Student: Which surface of the target, a luciferase-like domain-containing protein, does this nanobody cover?

Target: MTTRERARAKANTQQMAQYTELWIVGHPADVAALVHTASRSGLLAYVSPPASMGGDDPRIRRYLRLRAHRTR

Starting nanobody: EVQLVESGGGVVQPGGSLRLSCAASGFTISGYSMYWYRQAAGIERELIASISERGHIKYVDSVKGRFTISRDNSENTMYLQMNSLRAEDTGLYYCAKPKLEIWIGPPPVEIIILVWGQGTLVTVSS

The two are predicted to dock like this:
Amino acid sequence: MTTRERARAKANTQQMAQYTELWIVGHPADVAALVHTASRSGLLAYVSPPASMGGDDPRIRRYLRLRAHRTR
Amino acid sequence: EVQLVESGGGVVQPGGSLRLSCAASGFTISGYSMYWYRQAAGIERELIASISERGHIKYVDSVKGRFTISRDNSENTMYLQMNSLRAEDTGLYYCAKPKLEIWIGPPPVEIIILVWGQGTLVTVSS
């Protein structure tokens, strides 16, 4: 996470009392299953594109923002 | 389907030895850090040993010098050799594999989701 990304995340947290932020790392299938569950819950406000961990690490990372209550 | 099956538990006298096995299917153990946990009655599961995908090994102090973790990648199996067993080593022994690492925050709180085996019982009694 860059300095600008950290600053943006900090400011968003102070403004987003209604959201929980998650950073998820794992193999693509496991991350996809969690994202799918979050999407079906009605709580998923944002999910980042998958990003590799670099090098020979087969895992990916994704960022999620979850709402405090479901949208219908 | 990912599965972990522990075996090798039993009843042994203090000072005795046991070798536990953790047979893995649905994934290749060399690609992950792998863990041994134990649970005595009425206590939370405790991590006792780990081996990384690169072969780096860690133990908690209570088992250092007595327990040895190893793996055989050709058999997709991890082992725990337990020597000089004591009554306090009695419990259910589990192997585990990481599934997901989750950071919730800020401030960041890390959660590691594990896949567990069913456990194998070790009883050390005279």

Tutor: Its CDR3 loop pairs backbone to backbone with the target's strand at E21, W23 and V25, and reaches a helix bearing D30, V31 and L34, and a loop bearing R59. Numbering is sequential along each chain, without an antibody scheme. None of these binders has been made or tested; structures and outcomes alike are predictions.

Student: The binder's L100 rests on the target's D30, V31 and L34. Up, down or flat: how does L100H affect predicted binding?

Tutor: Down. No reliable pose emerges, but histidine is probably too polar for this largely hydrophobic patch.

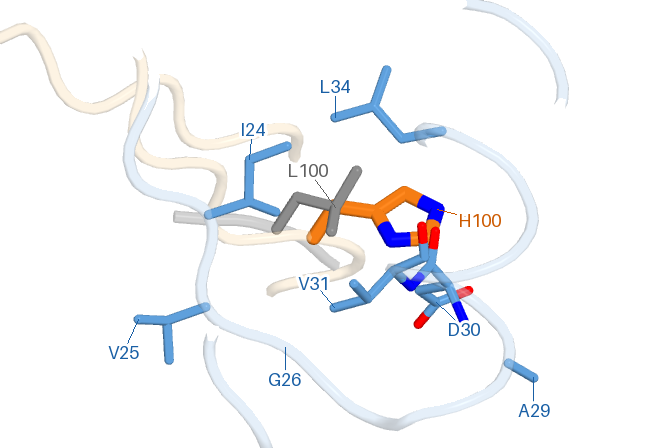
L100H overlaid on the earlier pose, with the old side chain gray, the new one orange, and target residues including D30, V31 and L34 blue. In every panel, a dashed line is a polar contact in that particular model; the text counts only contacts that most of the models share.

Student: The binder's E53, in CDR2, has no stable target contact. With E53R, does the modelled binder become less sticky?

Tutor: No, it is predicted to be stickier. R53 forms salt bridges with the target's D56 and D57, plausibly replacing repulsion with attraction, and the binder's Y32 gains contact with the target's P58. This mutant becomes the parent sequence.

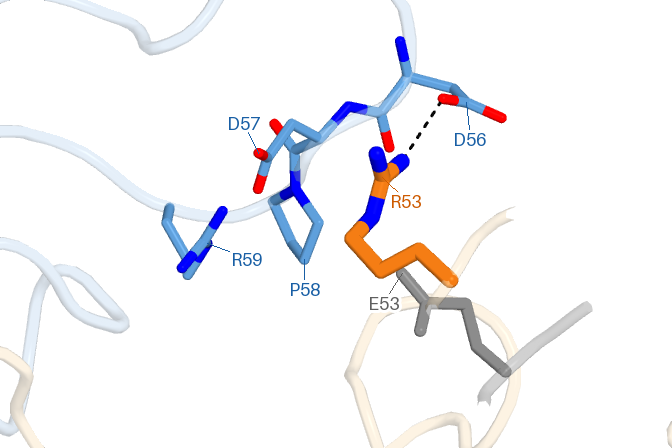
E53R beside the target's D56, D57, P58 and R59.

Student: Assume K97D is introduced in CDR3, where lysine makes no lasting target contact. Is binding predicted to drop?

Tutor: Yes, it is. D97 hydrogen-bonds to the target's H27, which the binder's V2, F27 and Y32 also engage, but L100 loses the target's L34. That hydrophobic contact may outweigh the gains.

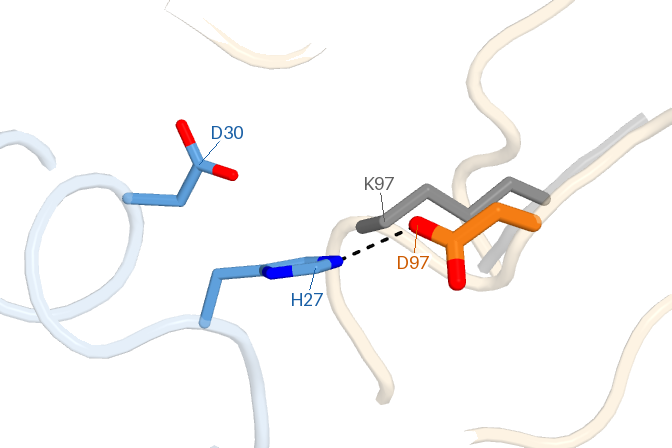
K97D near the target's H27 and D30.

Student: The binder's E101 pairs with the backbone of the target's V25 and forms a salt bridge with R59. Does E101M send predicted binding up, down or nowhere?

Tutor: Far down. The binder sits differently, with M101 disengaged. Methionine cannot form the salt bridge, which probably anchors the pairing.

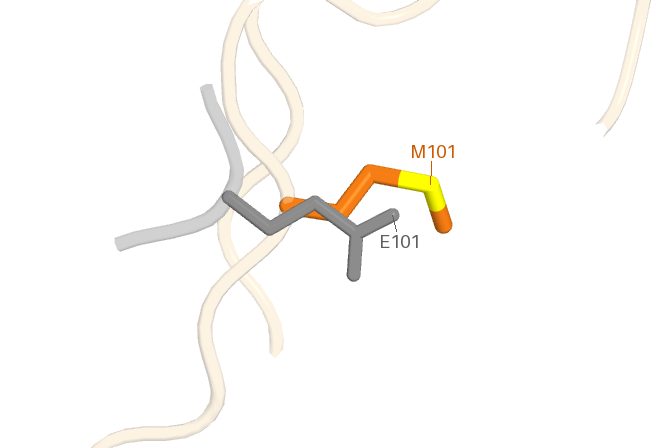
Close-up of E101M.

Student: P107, in CDR3, has no consistent target contact. Is the P107Q mutant expected to be less sticky?

Tutor: Yes, much less, with no trustworthy pose. Contacts don't explain this; proline's rigidity may shape the loop.

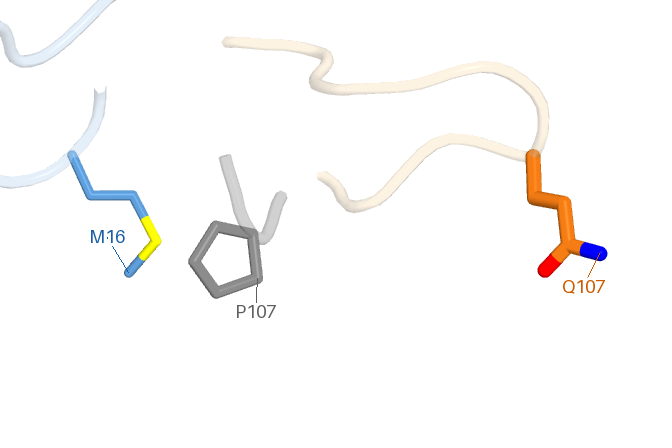
P107Q overlaid on the earlier pose, near the target's M16.

Student: Suppose L100F replaces the leucine lying against the target's helix. Is binding predicted to fall?

Tutor: Yes, sharply. F100 keeps those contacts and adds the target's I24. The binder's R54 gains a salt bridge to the target's D56, while its Y32 leaves the target's P58 and R59 for H27. The larger ring seems to push the interface out of alignment.

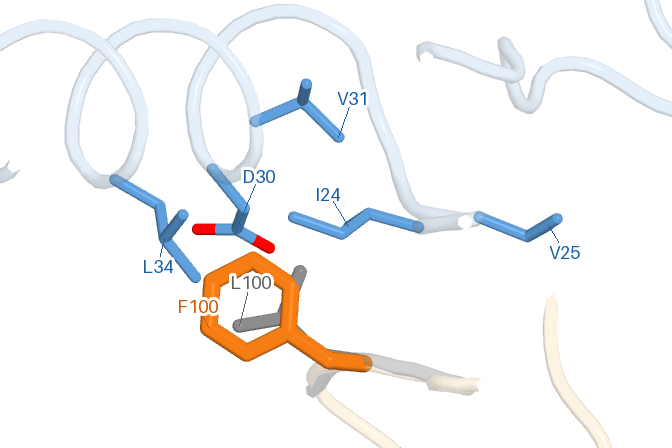
L100F among the target's I24, D30, V31 and L34.

Student: The binder's G105 makes a backbone hydrogen bond with the target's E21. Up, down or flat for G105F?

Tutor: Up, in the prediction. F105 keeps that bond and lies against the target's W23. A side chain may help by adding contact or limiting flexibility. G105F joins the parent sequence.

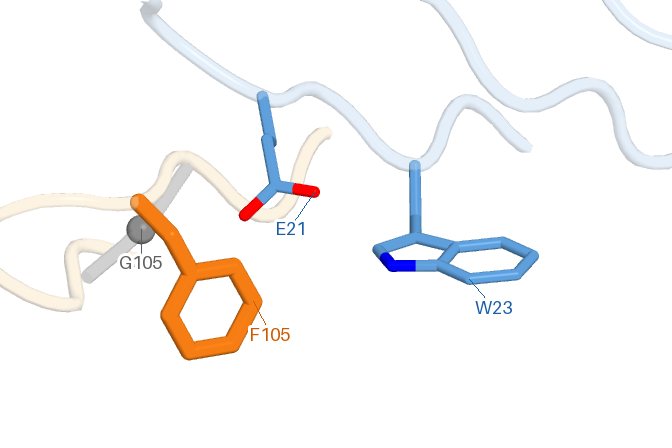
G105F with the target's E21 and W23.

Student: The binder's W103 meets the target's W23 through both backbone bonding and packing. Does W103R weaken predicted binding?

Tutor: Yes, greatly. The pose changes and R103 finds no stable partner. Flexible, charged arginine presumably cannot replace the broad aromatic face.

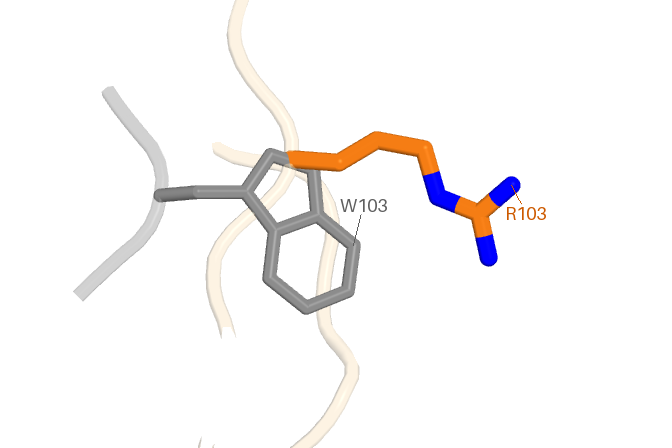
Close-up of W103R.

Student: Assume L100G removes the side chain touching the target's D30, V31 and L34. Is a drop predicted?

Tutor: Yes, a large one. The binder docks differently, with G100 out of steady contact. Alongside histidine and phenylalanine, this suggests that the patch suits a medium-sized hydrophobic side chain.

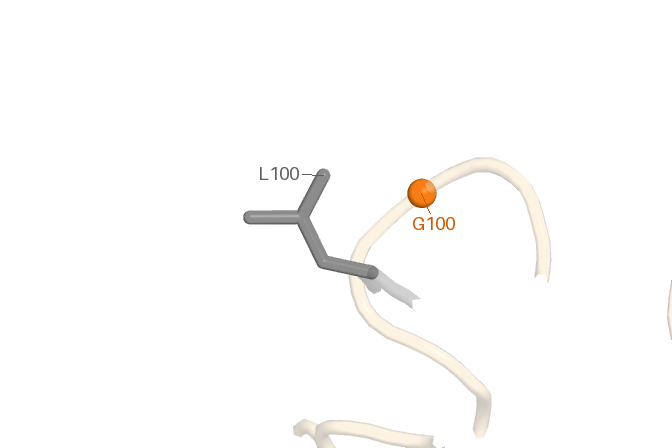
Close-up of L100G.

Student: The binder's P106 only grazes the target's M16, Y19 and T20. Which way does P106L move predicted binding, if at all?

Tutor: Far down. L106 holds no contact in the altered pose. With so little packing to lose, proline's likely contribution is loop shape.

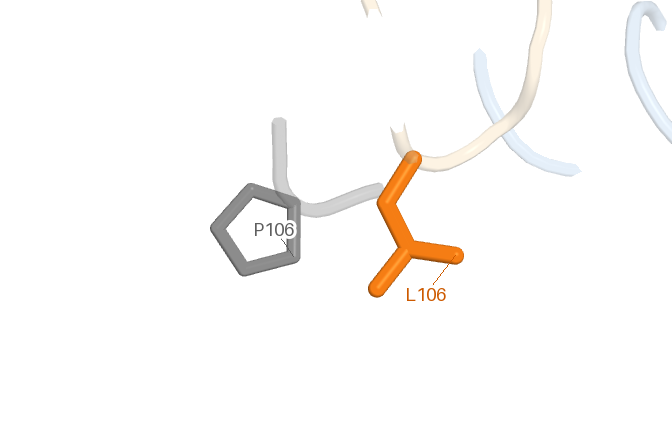
Close-up of P106L.

Student: With P106M at that same lightly touching proline, is the binder expected to be less sticky?

Tutor: Yes, far less. The pose changes again and M106 is disengaged. A more pliable hydrophobic chain also failing fits a need for proline's backbone constraint.

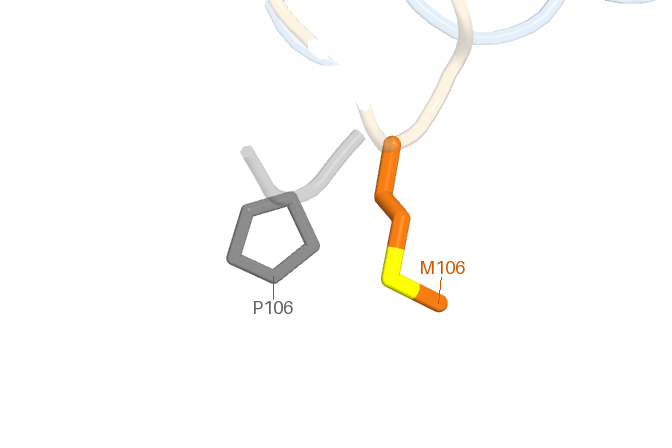
Close-up of P106M.

Student: The binder's R53 pairs with the target's acidic D56 and D57. Given R53Y, is binding predicted to drop?

Tutor: Yes. Y53 leans on the target's D57 and P58, but the salt bridges are gone, which is the likely cost. The binder's Y32 also trades the target's P58 and R59 for H27.

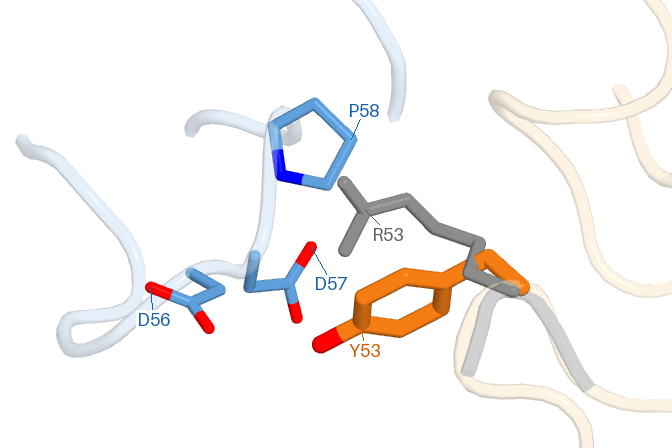
R53Y beside the target's D56, D57 and P58.

Student: G31, in CDR1, just brushes the target's D57 and P58. Is predicted binding up, down or flat with G31D?

Tutor: Up. D31 settles against P58. No new salt bridge appears, so the gain may come from packing or a steadier CDR1. The parent sequence takes on G31D.

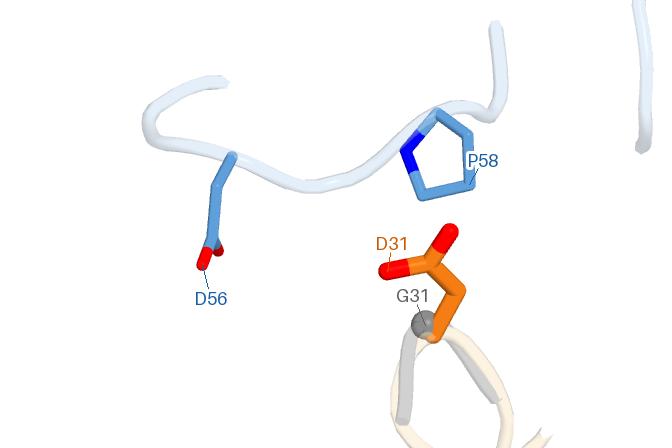
G31D near the target's D56 and P58.

Student: The binder's R53 now hydrogen-bonds to the backbone of the target's D56, besides forming its salt bridges. Does R53Y make this parent sequence less sticky?

Tutor: Yes, far less, by prediction. Y53 makes no lasting contact, the binder's D31 loses the target's P58, and its Y32 again moves to the target's H27. Arginine appears to hold CDR1 against this loop too.

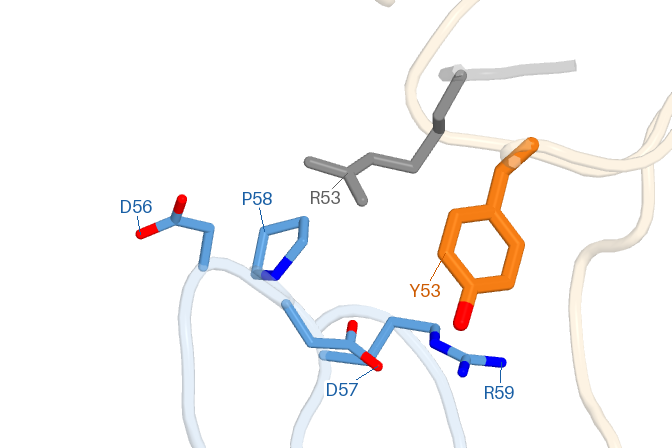
R53Y with the target's D56, D57, P58 and R59.

Student: Suppose E101W replaces the glutamate bonded to the target's V25 and R59. Is binding predicted to fall?

Tutor: Yes, steeply. The binder lies differently and W101 has no stable partner. As with methionine, hydrophobic bulk seems no substitute for the charge.

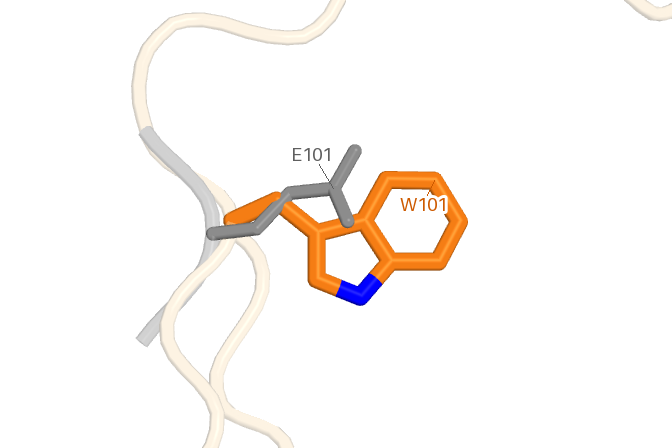
Close-up of E101W.

Student: In the current parent sequence, F105's only steady contact is its backbone bond to the target's E21. Up, down or flat for F105N?

Tutor: About flat, in the prediction, so F105 stays. N105 keeps that bond, adds a hydrogen bond to E21 and touches the target's W23. An aromatic ring is apparently unnecessary here.

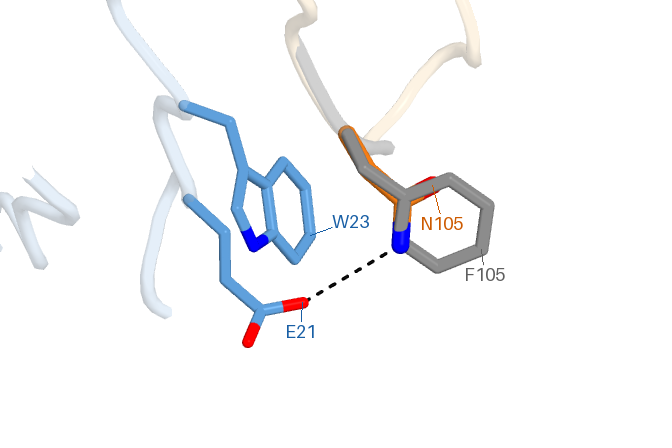
F105N with the target's E21 and W23.

Student: And with F105P, at that same partner of the target's E21, is the modelled binder less sticky?

Tutor: Yes, much less. The pose shifts, P105 disengages, and the binder's I102 and W103 lose their packing against the target's L34 and W23, respectively. Proline lacks a backbone NH, which probably disrupts the strand pairing.

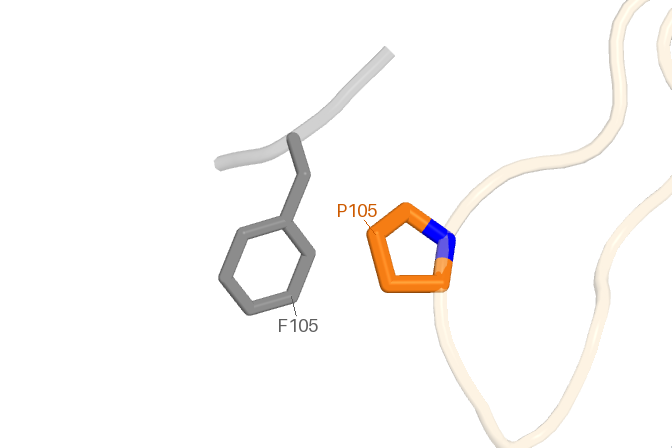
Close-up of F105P.

Student: The binder's I104 only skims the target's T20, E21 and L22. Assuming the mutation I104H, is binding predicted to drop?

Tutor: Yes, heavily, and no dependable pose emerges. Those faint contacts don't explain it; isoleucine may favor the extended backbone that pairing needs.

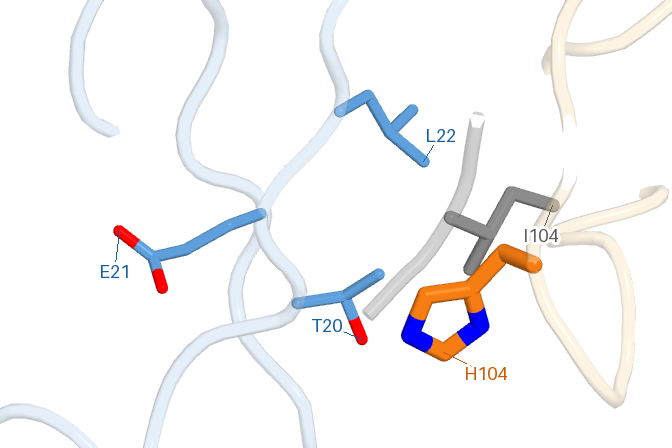
I104H near the target's T20, E21 and L22.

Student: Which design comes out best overall?

Tutor: E53R+G105F+G31D, which is predicted to bind far better than the start and has a confidently modelled interface.

Its sequence is: EVQLVESGGGVVQPGGSLRLSCAASGFTISDYSMYWYRQAAGIERELIASISRRGHIKYVDSVKGRFTISRDNSENTMYLQMNSLRAEDTGLYYCAKPKLEIWIFPPPVEIIILVWGQGTLVTVSS

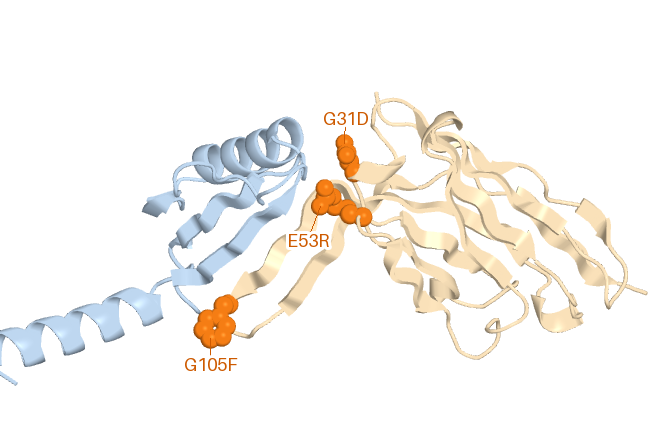
The whole complex, with the target pale blue, the binder pale orange, and the side chains of E53R+G105F+G31D as orange spheres.

Student: So what does this target want from a binder?

Tutor: The predictions favor a CDR3 that pairs with the target's strand through binder positions 101, 103 and 105. They prefer acidic E101 facing the target's R59 and aromatic W103 against its W23 and V25, while 105 accepts phenylalanine or asparagine. Medium-sized, hydrophobic L100 fits the target's helix, with I102 beside it covering the target's L22 and L34. At the target's acidic loop, they favor positive R53 on the binder, with D31 and Y32 resting on the target's P58.

They disfavor losing the charge at binder position 53 or 101, putting a polar, bulky or absent side chain at 100, or placing aspartate at 97, arginine at 103 or proline at 105. They also favor keeping the binder's I104, P106 and P107, which touch little but may give the loop its shape.